# A nanobody against a rhodanese-like protein

The target was a rhodanese-like domain-containing protein from Nitrospinota.

Target sequence: MEHISADELHNRIATLSPEDLILDVRSPSEFNEGHIEGAQNTPHEEVTGEADSLKSHKTVYVHCKMGGRAKIAAEALQGAGLENIVCVSDGGMQRWIDMDWPVVK

Starting nanobody, numbered sequentially along its chain: QVQLQESGGGLVQPGGSLRLSCAASGRIGSNYYMSWFRQAPGKEREFVATALDEGGGAFYADSVQGRFTVSRDNAKNTVYLQMNSLKPEDTAVYYCAIFELGEDDRLRPYWGQGTQVTVSS

Backbone model:
């Protein structure tokens, strides 16, 4: 499973296709306070319930606040048979906010 | 500072059952996940199961879904893995792990020493 930083995710944003998905595994309240445009929110405890729909994407980028919940979620999804997971394991929305990168509500 | 001790491994015939235990000692924060991983000879360590909390939330690898059940007892700081319908491909060293989620939303891993499970006729 590929692991990237929040900075690398940000560098890739302009080249993502409509078939790629950014999966935000923070709580709904954290997501509603600000998230990456186009991201889907599924709390990390619930990600395996979305496994079938997540398989339909080319690449699923899993992120959270600092990488901790993303690691838990990505491991669970890979264990469930997904082969298209990229884990944002170093940084996340905290880095996005710190760098003043675009955030939507 | 967290120390993990696995027990319950052994030799069992195909179709049999084993129950692994892992007791944690030392200072653990209030927010943590208890997991099982396994490693067969010459292979990378792979995820088996995670107990999210005592309430029964859990993740399972596809290869063990329906056969293995993970649970935890927070009062004893112990995680269990009930392994049923064992197959030769389940043969591995099984590792207990704790992932402590800090206030900064970072994981701190702690690993046990491992316990051998062998499934052969």
């Amino acid at each position: 499973m590929e692991h990237i930083s929040a900075d690398e995710l940000h560098n890739r944003i302009a080249t993502l296709s409509p078939e790629d998905l950014i999966l935000d595994v923070r709580s709904p309240s954290e997501f509603n306070e600000g998230h990456i445009e186009g991201a889907q929110n599924t709390p990390h405890e619930e990600v395996t319930g979305e496994a079938d729909s997540l398989k339909s994407h080319k690449t699923v980028y899993v992120h959270c606040k600092m990488g901790g919940r993303a690691k838990i979620a990505a491991e669970a999804l890979q264990g469930a048979g997904l082969e298209n997971i990229v884990c944002v394991s170093d940084g996340g929305m905290q880095r996005w906010i710190d760098m003043d990168w675009p955030v939507v509500k | 500072q967290v120390q993990l001790q696995e027990s319950g491994g052994g030799l069992v015939q195909p179709g049999g059952s084993l129950r692994l235990s892992c007791a944690a000692s030392g200072r653990i924060g209030s927010n943590y996940y208890m997991s099982w991983f396994r490693q067969a000879p010459g292979k990378e360590r792979e995820f088996v199961a995670t107990a999210l909390d005592e309430g029964g939330g859990a993740f399972y690898a596809d290869s063990v879904q329906g056969r293995f059940t993970v649970s935890r007892d927070n009062a004893k700081n112990t995680v269990y893995l009930q392994m049923n319908s064992l197959k030769p491909e389940d043969t591995a060293v099984y590792y207990c792990a704790i992932f402590e989620l800090g206030e900064d939303d970072r994981l701190r891993p702690y690993w046990g020493q491992g316990t051998q499970v062998t499934v052969s006729s």

All structures and binding outcomes here came from computer prediction, and none was measured.

## The binder's loops and the target's K65–R69 stretch

The first mutant combined Y33→E and D105→E. The binder's Y33, in CDR1, had hydrogen-bonded to target H44 and rested on I72. Its D105, in CDR3, had hydrogen-bonded to the target backbone at K65, M66 and G68 and formed a salt bridge with R69. This variant was predicted to bind far more weakly than the starting design, which was kept. It had no reliable pose, perhaps because glutamate was too long at 105, a poor substitute for a ring at 33, or both.

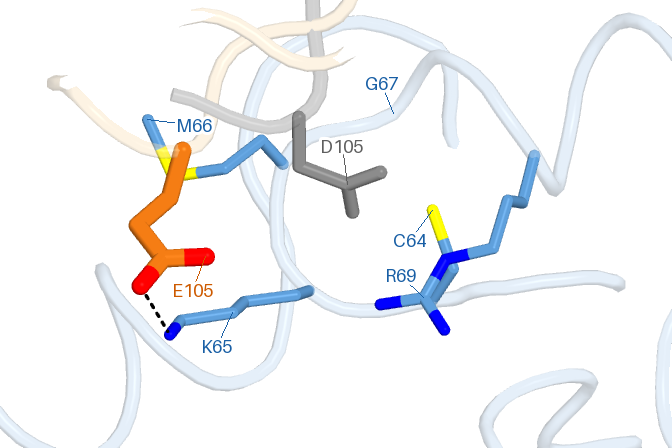
D105→E beside target C64, K65, M66, G67 and R69, with the old side chain gray, the new one orange and target residues blue. In every panel, a dashed line is a polar contact in that particular model; the discussion ignores those that don't recur across predictions.

Next came G57→R, at a CDR2 position with no lasting contact, and R106→S, where the CDR3 arginine had leaned on target M66. With these in place, the binder outperformed the starting design in the prediction and became the best design so far. R57 now lay against target E45, S106 grazed G68, and binder L101 gained target R69 while L107 lost G68. A positive side chain beside acidic E45 plausibly helped, though neither mutation was tried alone.

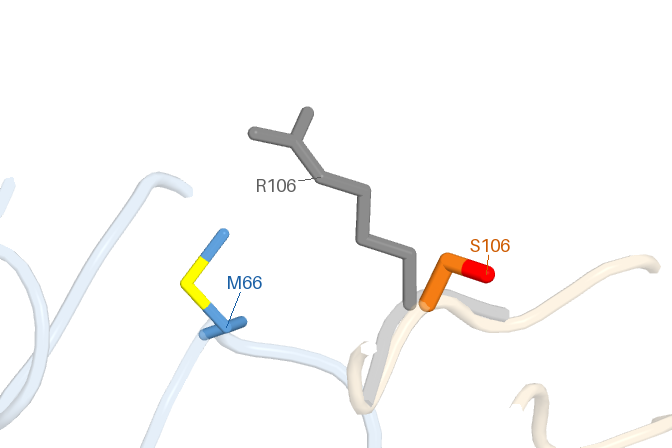
R106→S beside target M66.

Then we had L101→I and G102→E in CDR3. The leucine had touched target G68 and R69, while the glycine had no regular partner. The binder carrying both fell far below the best design so far in predicted binding. Neither new residue settled against the target, and framework F47 lost target E75. Isoleucine branches closer to the backbone than leucine, which may have suited this loop badly.

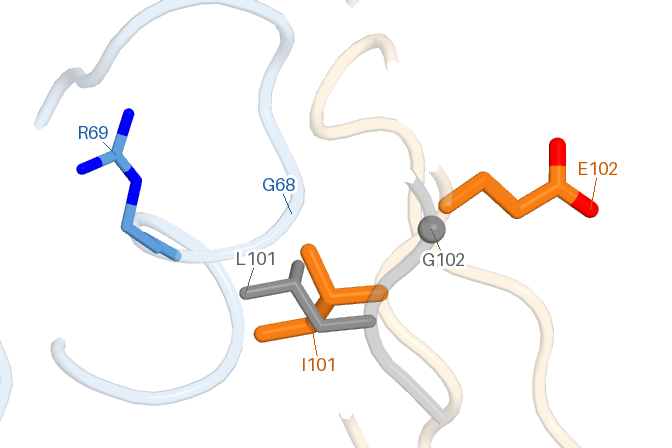
L101→I and G102→E near target G68 and R69.

## CDR3 and the target helix

G29→S in CDR1 and P109→R in CDR3 changed two residues that had not engaged the target. With them, the modelled binder appeared to underperform the best design so far. R109 formed a salt bridge with target E75, and binder D105 added a hydrogen bond to the backbone of target G67, but framework F37 and F47 both came off E75. The lost packing may have outweighed those gains.

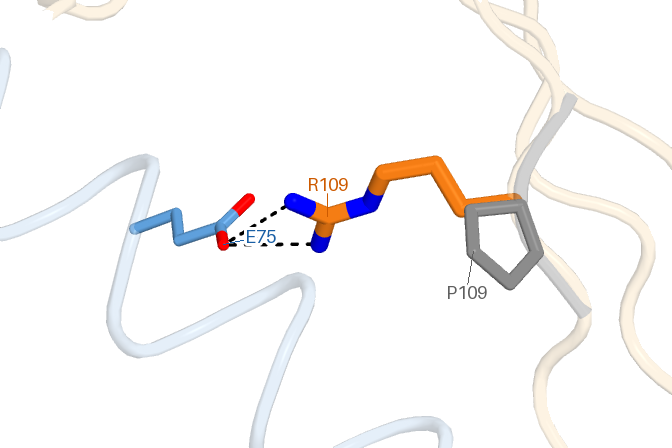
P109→R beside target E75.

What about E100→R with S106→R? In CDR3, E100 had made no lasting contact, and S106 had only brushed target G68. With these mutations, binding was expected to be poorer than in the best design so far. R100 found no partner, and R106 only skimmed target M66 and G68. Binder L107 regained G68, but D105 lost its hydrogen bond to the backbone of target R69. Added positive charge was possibly unwelcome near the target's basic K65 and R69.

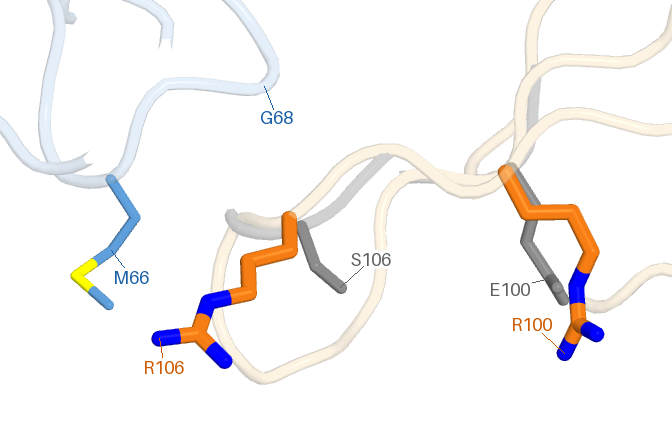
S106→R and E100→R near target M66 and G68.

F59→S and F99→I replaced two aromatic rings. F59, in CDR2, had covered target E45, T48 and A76, and F99, in CDR3, had met I72. This mutant was predicted to bind much more weakly than the best design so far. No dependable pose emerged, presumably in part because a small, polar serine could not cover the same surface.

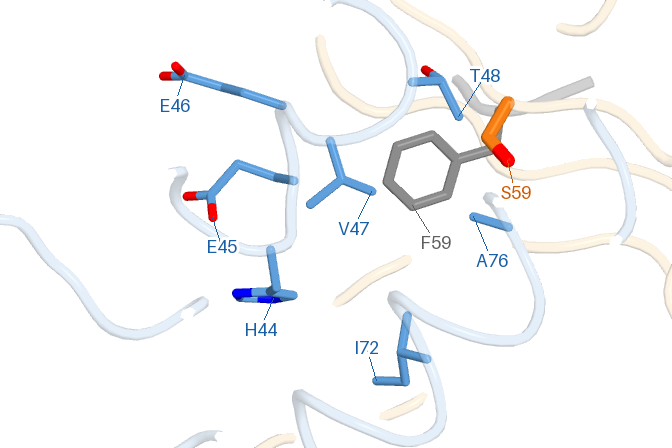
F59→S among target H44, E45, E46, V47, T48, I72 and A76.

L101→I then appeared with D105→F. The leucine had rested on target G68 and R69, and the aspartate had held the K65–R69 stretch through hydrogen bonds and its salt bridge. With this pair in place, the binder was computed to trail the best design so far by a wide margin. Its placement was uncertain. A phenyl ring offers neither charge nor comparable hydrogen bonds, so that anchor was probably lost.

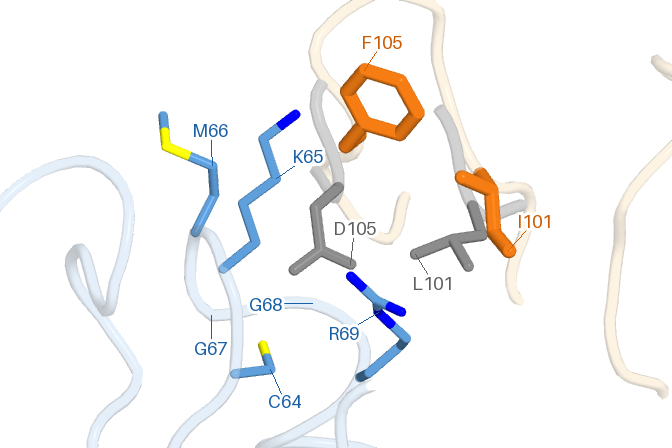
D105→F and L101→I, laid onto the earlier design's pose, with target C64 through R69.

Another mutant joined G29→S, F99→D and S106→R. G29 had been free of the target, F99 had pressed on I72, and S106 had grazed G68. The binder carrying all three greatly underperformed the best design so far in modelled binding. D99 still touched target I72, R106 reached M66, and L107 recovered G68. However, binder L101 left target G68 and R69, and D105 lost its hydrogen bond to K65, suggesting that CDR3 had shifted unfavorably.

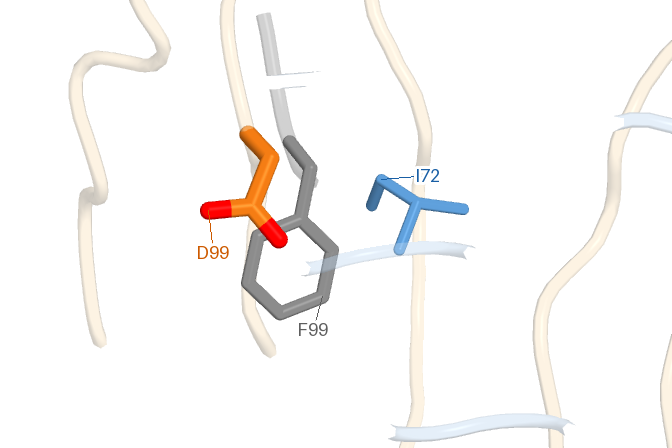
F99→D beside target I72.

## The target's H44–E45 patch and its basic stretch

Y33→F, R57→N and D105→N involved all three binder loops. The old residues had engaged target H44 and I72, E45, and the K65–R69 stretch, respectively. With these mutations, the binder appeared in the prediction to fall far short of the best design so far. There was no trustworthy pose to inspect. Removing a hydroxyl and two charges may have stripped away too much polar complementarity.

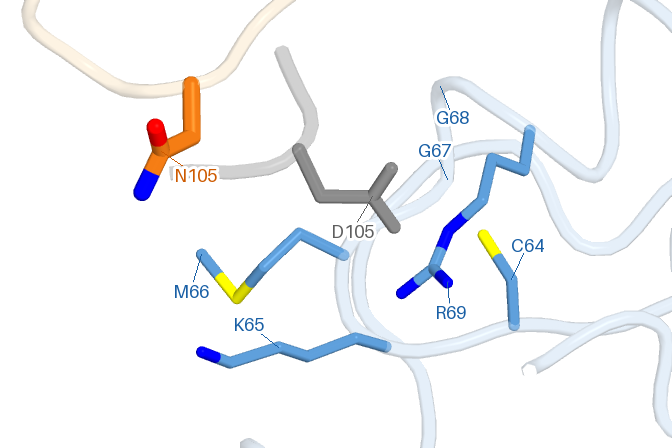
D105→N, laid onto the earlier design's pose, with target C64 through R69.

F59→R and D105→K replaced the ring over target E45, T48 and A76 and the acid paired with R69. With both made, predicted binding was far poorer than in the best design so far. The nanobody sat differently: R59 touched target G81 and formed a salt bridge with E83, while K105 just brushed E45 and E46. The new positive charges apparently favored acidic patches over the original arrangement.

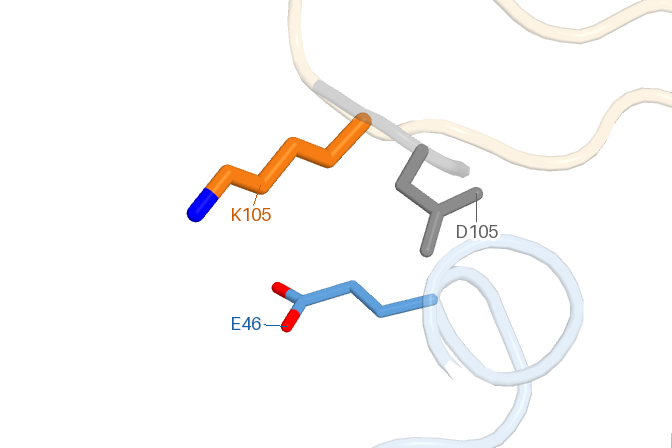
D105→K near target E46, with the old binder laid onto the new pose.

Then came S30→D, F99→L and L101→I. S30, in CDR1, had lacked a stable contact, F99 had met target I72, and L101 had met G68 and R69. This variant was expected to bind more weakly than the best design so far. D30 and L99 held no contact, I101 lay against target G68 and I72, and binder D105 lost its bond to the R69 backbone. Even these hydrophobic swaps seemed to disturb the seating of CDR3.

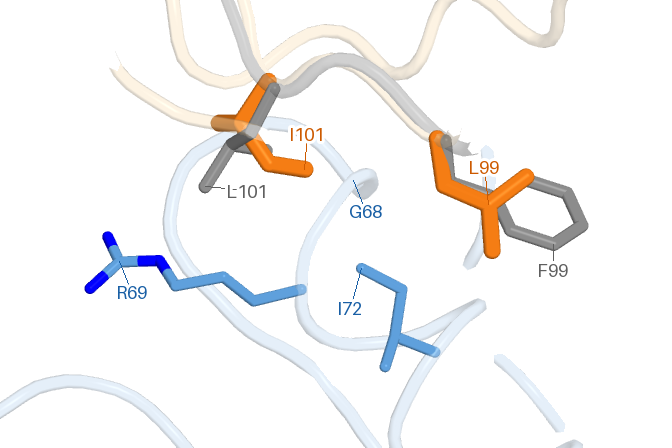
L101→I and F99→L near target G68, R69 and I72.

Y33→F, D105→Y and L107→Y followed. Y33 had bonded to target H44, D105 had gripped the K65–R69 stretch, and L107, in CDR3, had nestled against K71 and I72. With these in place, the binder was predicted to lag far behind the best design so far. It could not be placed with confidence. The missing hydroxyl, the missing carboxylate and the added bulk could each have contributed.

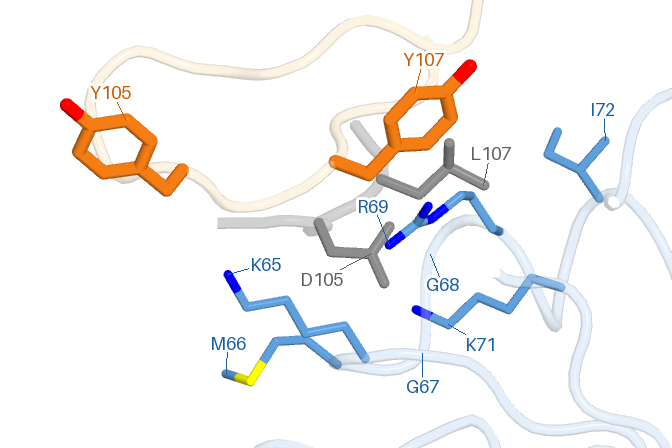
D105→Y and L107→Y, laid onto the earlier design's pose, with target K65 through R69, K71 and I72.

## Around target M66, I72 and E75

F99→D, S106→R and P109→R came together in CDR3. F99 had rested on target I72, S106 had skimmed G68, and P109 had no steady partner. The binder carrying this trio outperformed the best design so far in predicted binding and took its place. R106 lay against target M66 and R109 formed a salt bridge with E75, although D99 sat near that same acid and framework F47 lost contact with it.

Each of these mutations had appeared in a losing mutant. Perhaps R109 offset the repulsion between D99 and target E75, so that they worked as a pair. But their earlier, separate appearances both included G29→S, which left that explanation open.

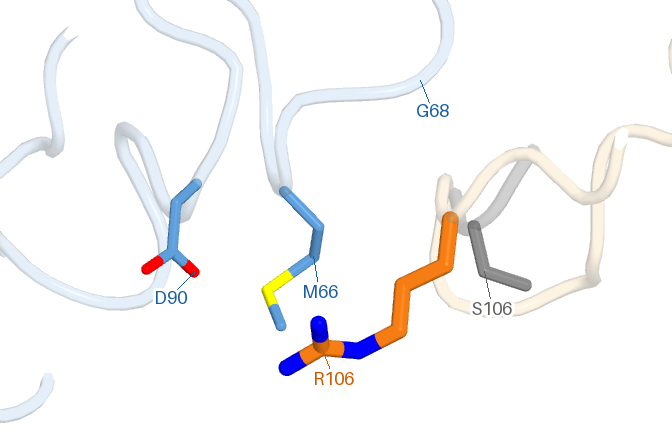
S106→R near target M66, G68 and D90.

On that background came L101→E and G102→E. The leucine had contacted target G68 and R69, and the glycine had no lasting contact. With both glutamates, the modelled binder appeared to outbind the best design so far, and they were carried forward. Neither held onto the target itself. Instead, binder D104 gained a salt bridge with target K65, and D99 settled on I72, clear of E75, while L107 lost K71. The benefit was probably indirect, with a more acidic loop sitting better beside a basic surface.

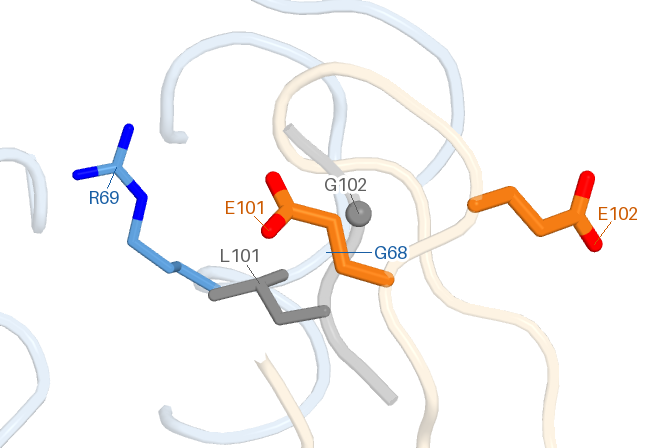
L101→E and G102→E near target G68 and R69.

Y33→D and L107→F changed the tyrosine against target H44 and I72 and the leucine against G68 and I72. With these mutations, binding was computed to be much poorer than in the best design so far. No convincing pose remained. Aspartate probably could not span the tyrosine's reach, and phenylalanine may have crowded the helix.

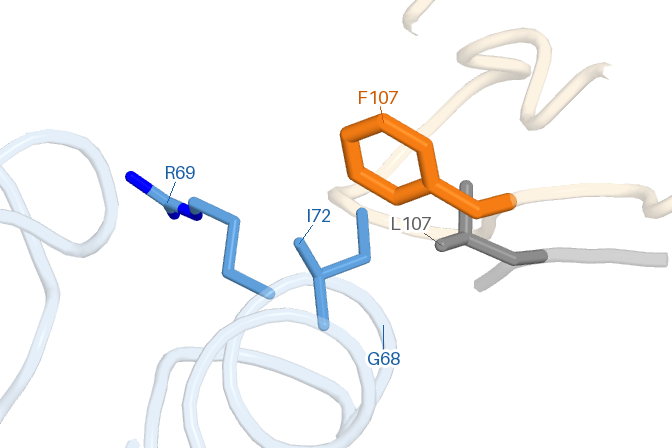
L107→F near target G68, R69 and I72.

L52→F and R106→N altered a CDR2 leucine touching target E45 and the arginine lying on M66. This mutant was predicted to bind far more weakly than the best design so far. F52 kept target E45 and added I72, while N106 scarcely reached M66. The contacts did not explain so large a drop, especially since serine had earlier been tolerated at 106.

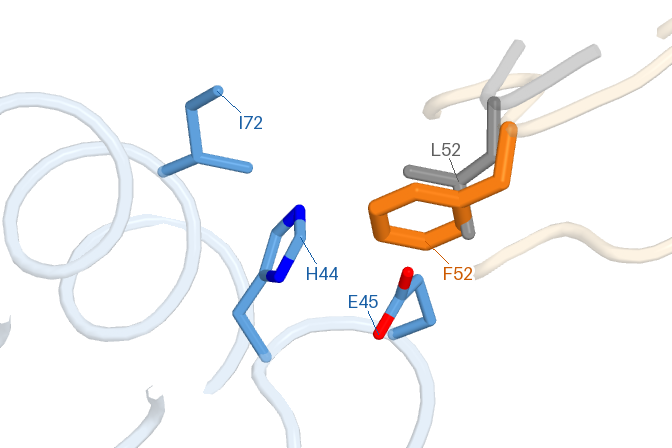
L52→F near target H44, E45 and I72.

## The whole interface

The best design overall carried G57→R, F99→D, L101→E, G102→E and P109→R, with the original arginine restored at 106. It was predicted to bind far better than the start, with a confidently modelled interface.

Final sequence: QVQLQESGGGLVQPGGSLRLSCAASGRIGSNYYMSWFRQAPGKEREFVATALDEGGRAFYADSVQGRFTVSRDNAKNTVYLQMNSLKPEDTAVYYCAIDEEEEDDRLRRYWGQGTQVTVSS

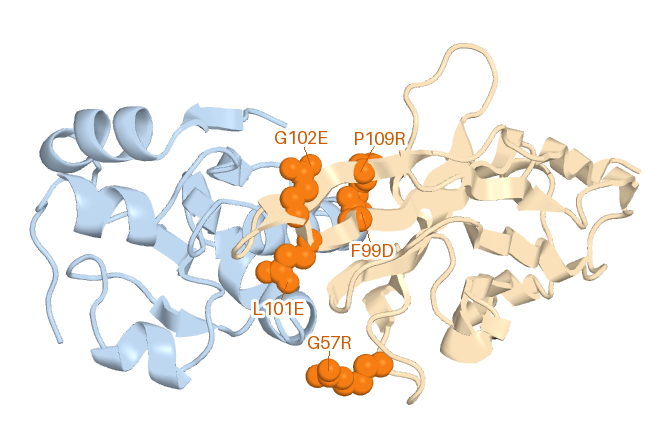
The final complex, with the target pale blue, the binder pale orange and side chains that differ from the start as orange spheres.

So what did this target want? Mutations always came in groups, so individual roles remained inferences. The predictions favored a short acid at binder position 105, meeting the target's K65–R69 backbone and the charge of R69. They favored tyrosine at 33 against target H44, phenylalanine at 59 across E45, T48 and A76, and leucines at 52 and 107. Framework F37, F47, A61 and D62 supported these along the target helix.

Around that core, the predictions favored matched charges: arginines at 57 and 109 facing target E45 and E75, the latter accompanied by D99 and R106, and an acidic CDR3 beside target K65 and R69. They argued against replacing binder Y33, F59 or D105, against isoleucine at 101, and against aromatic bulk at 52 or 107.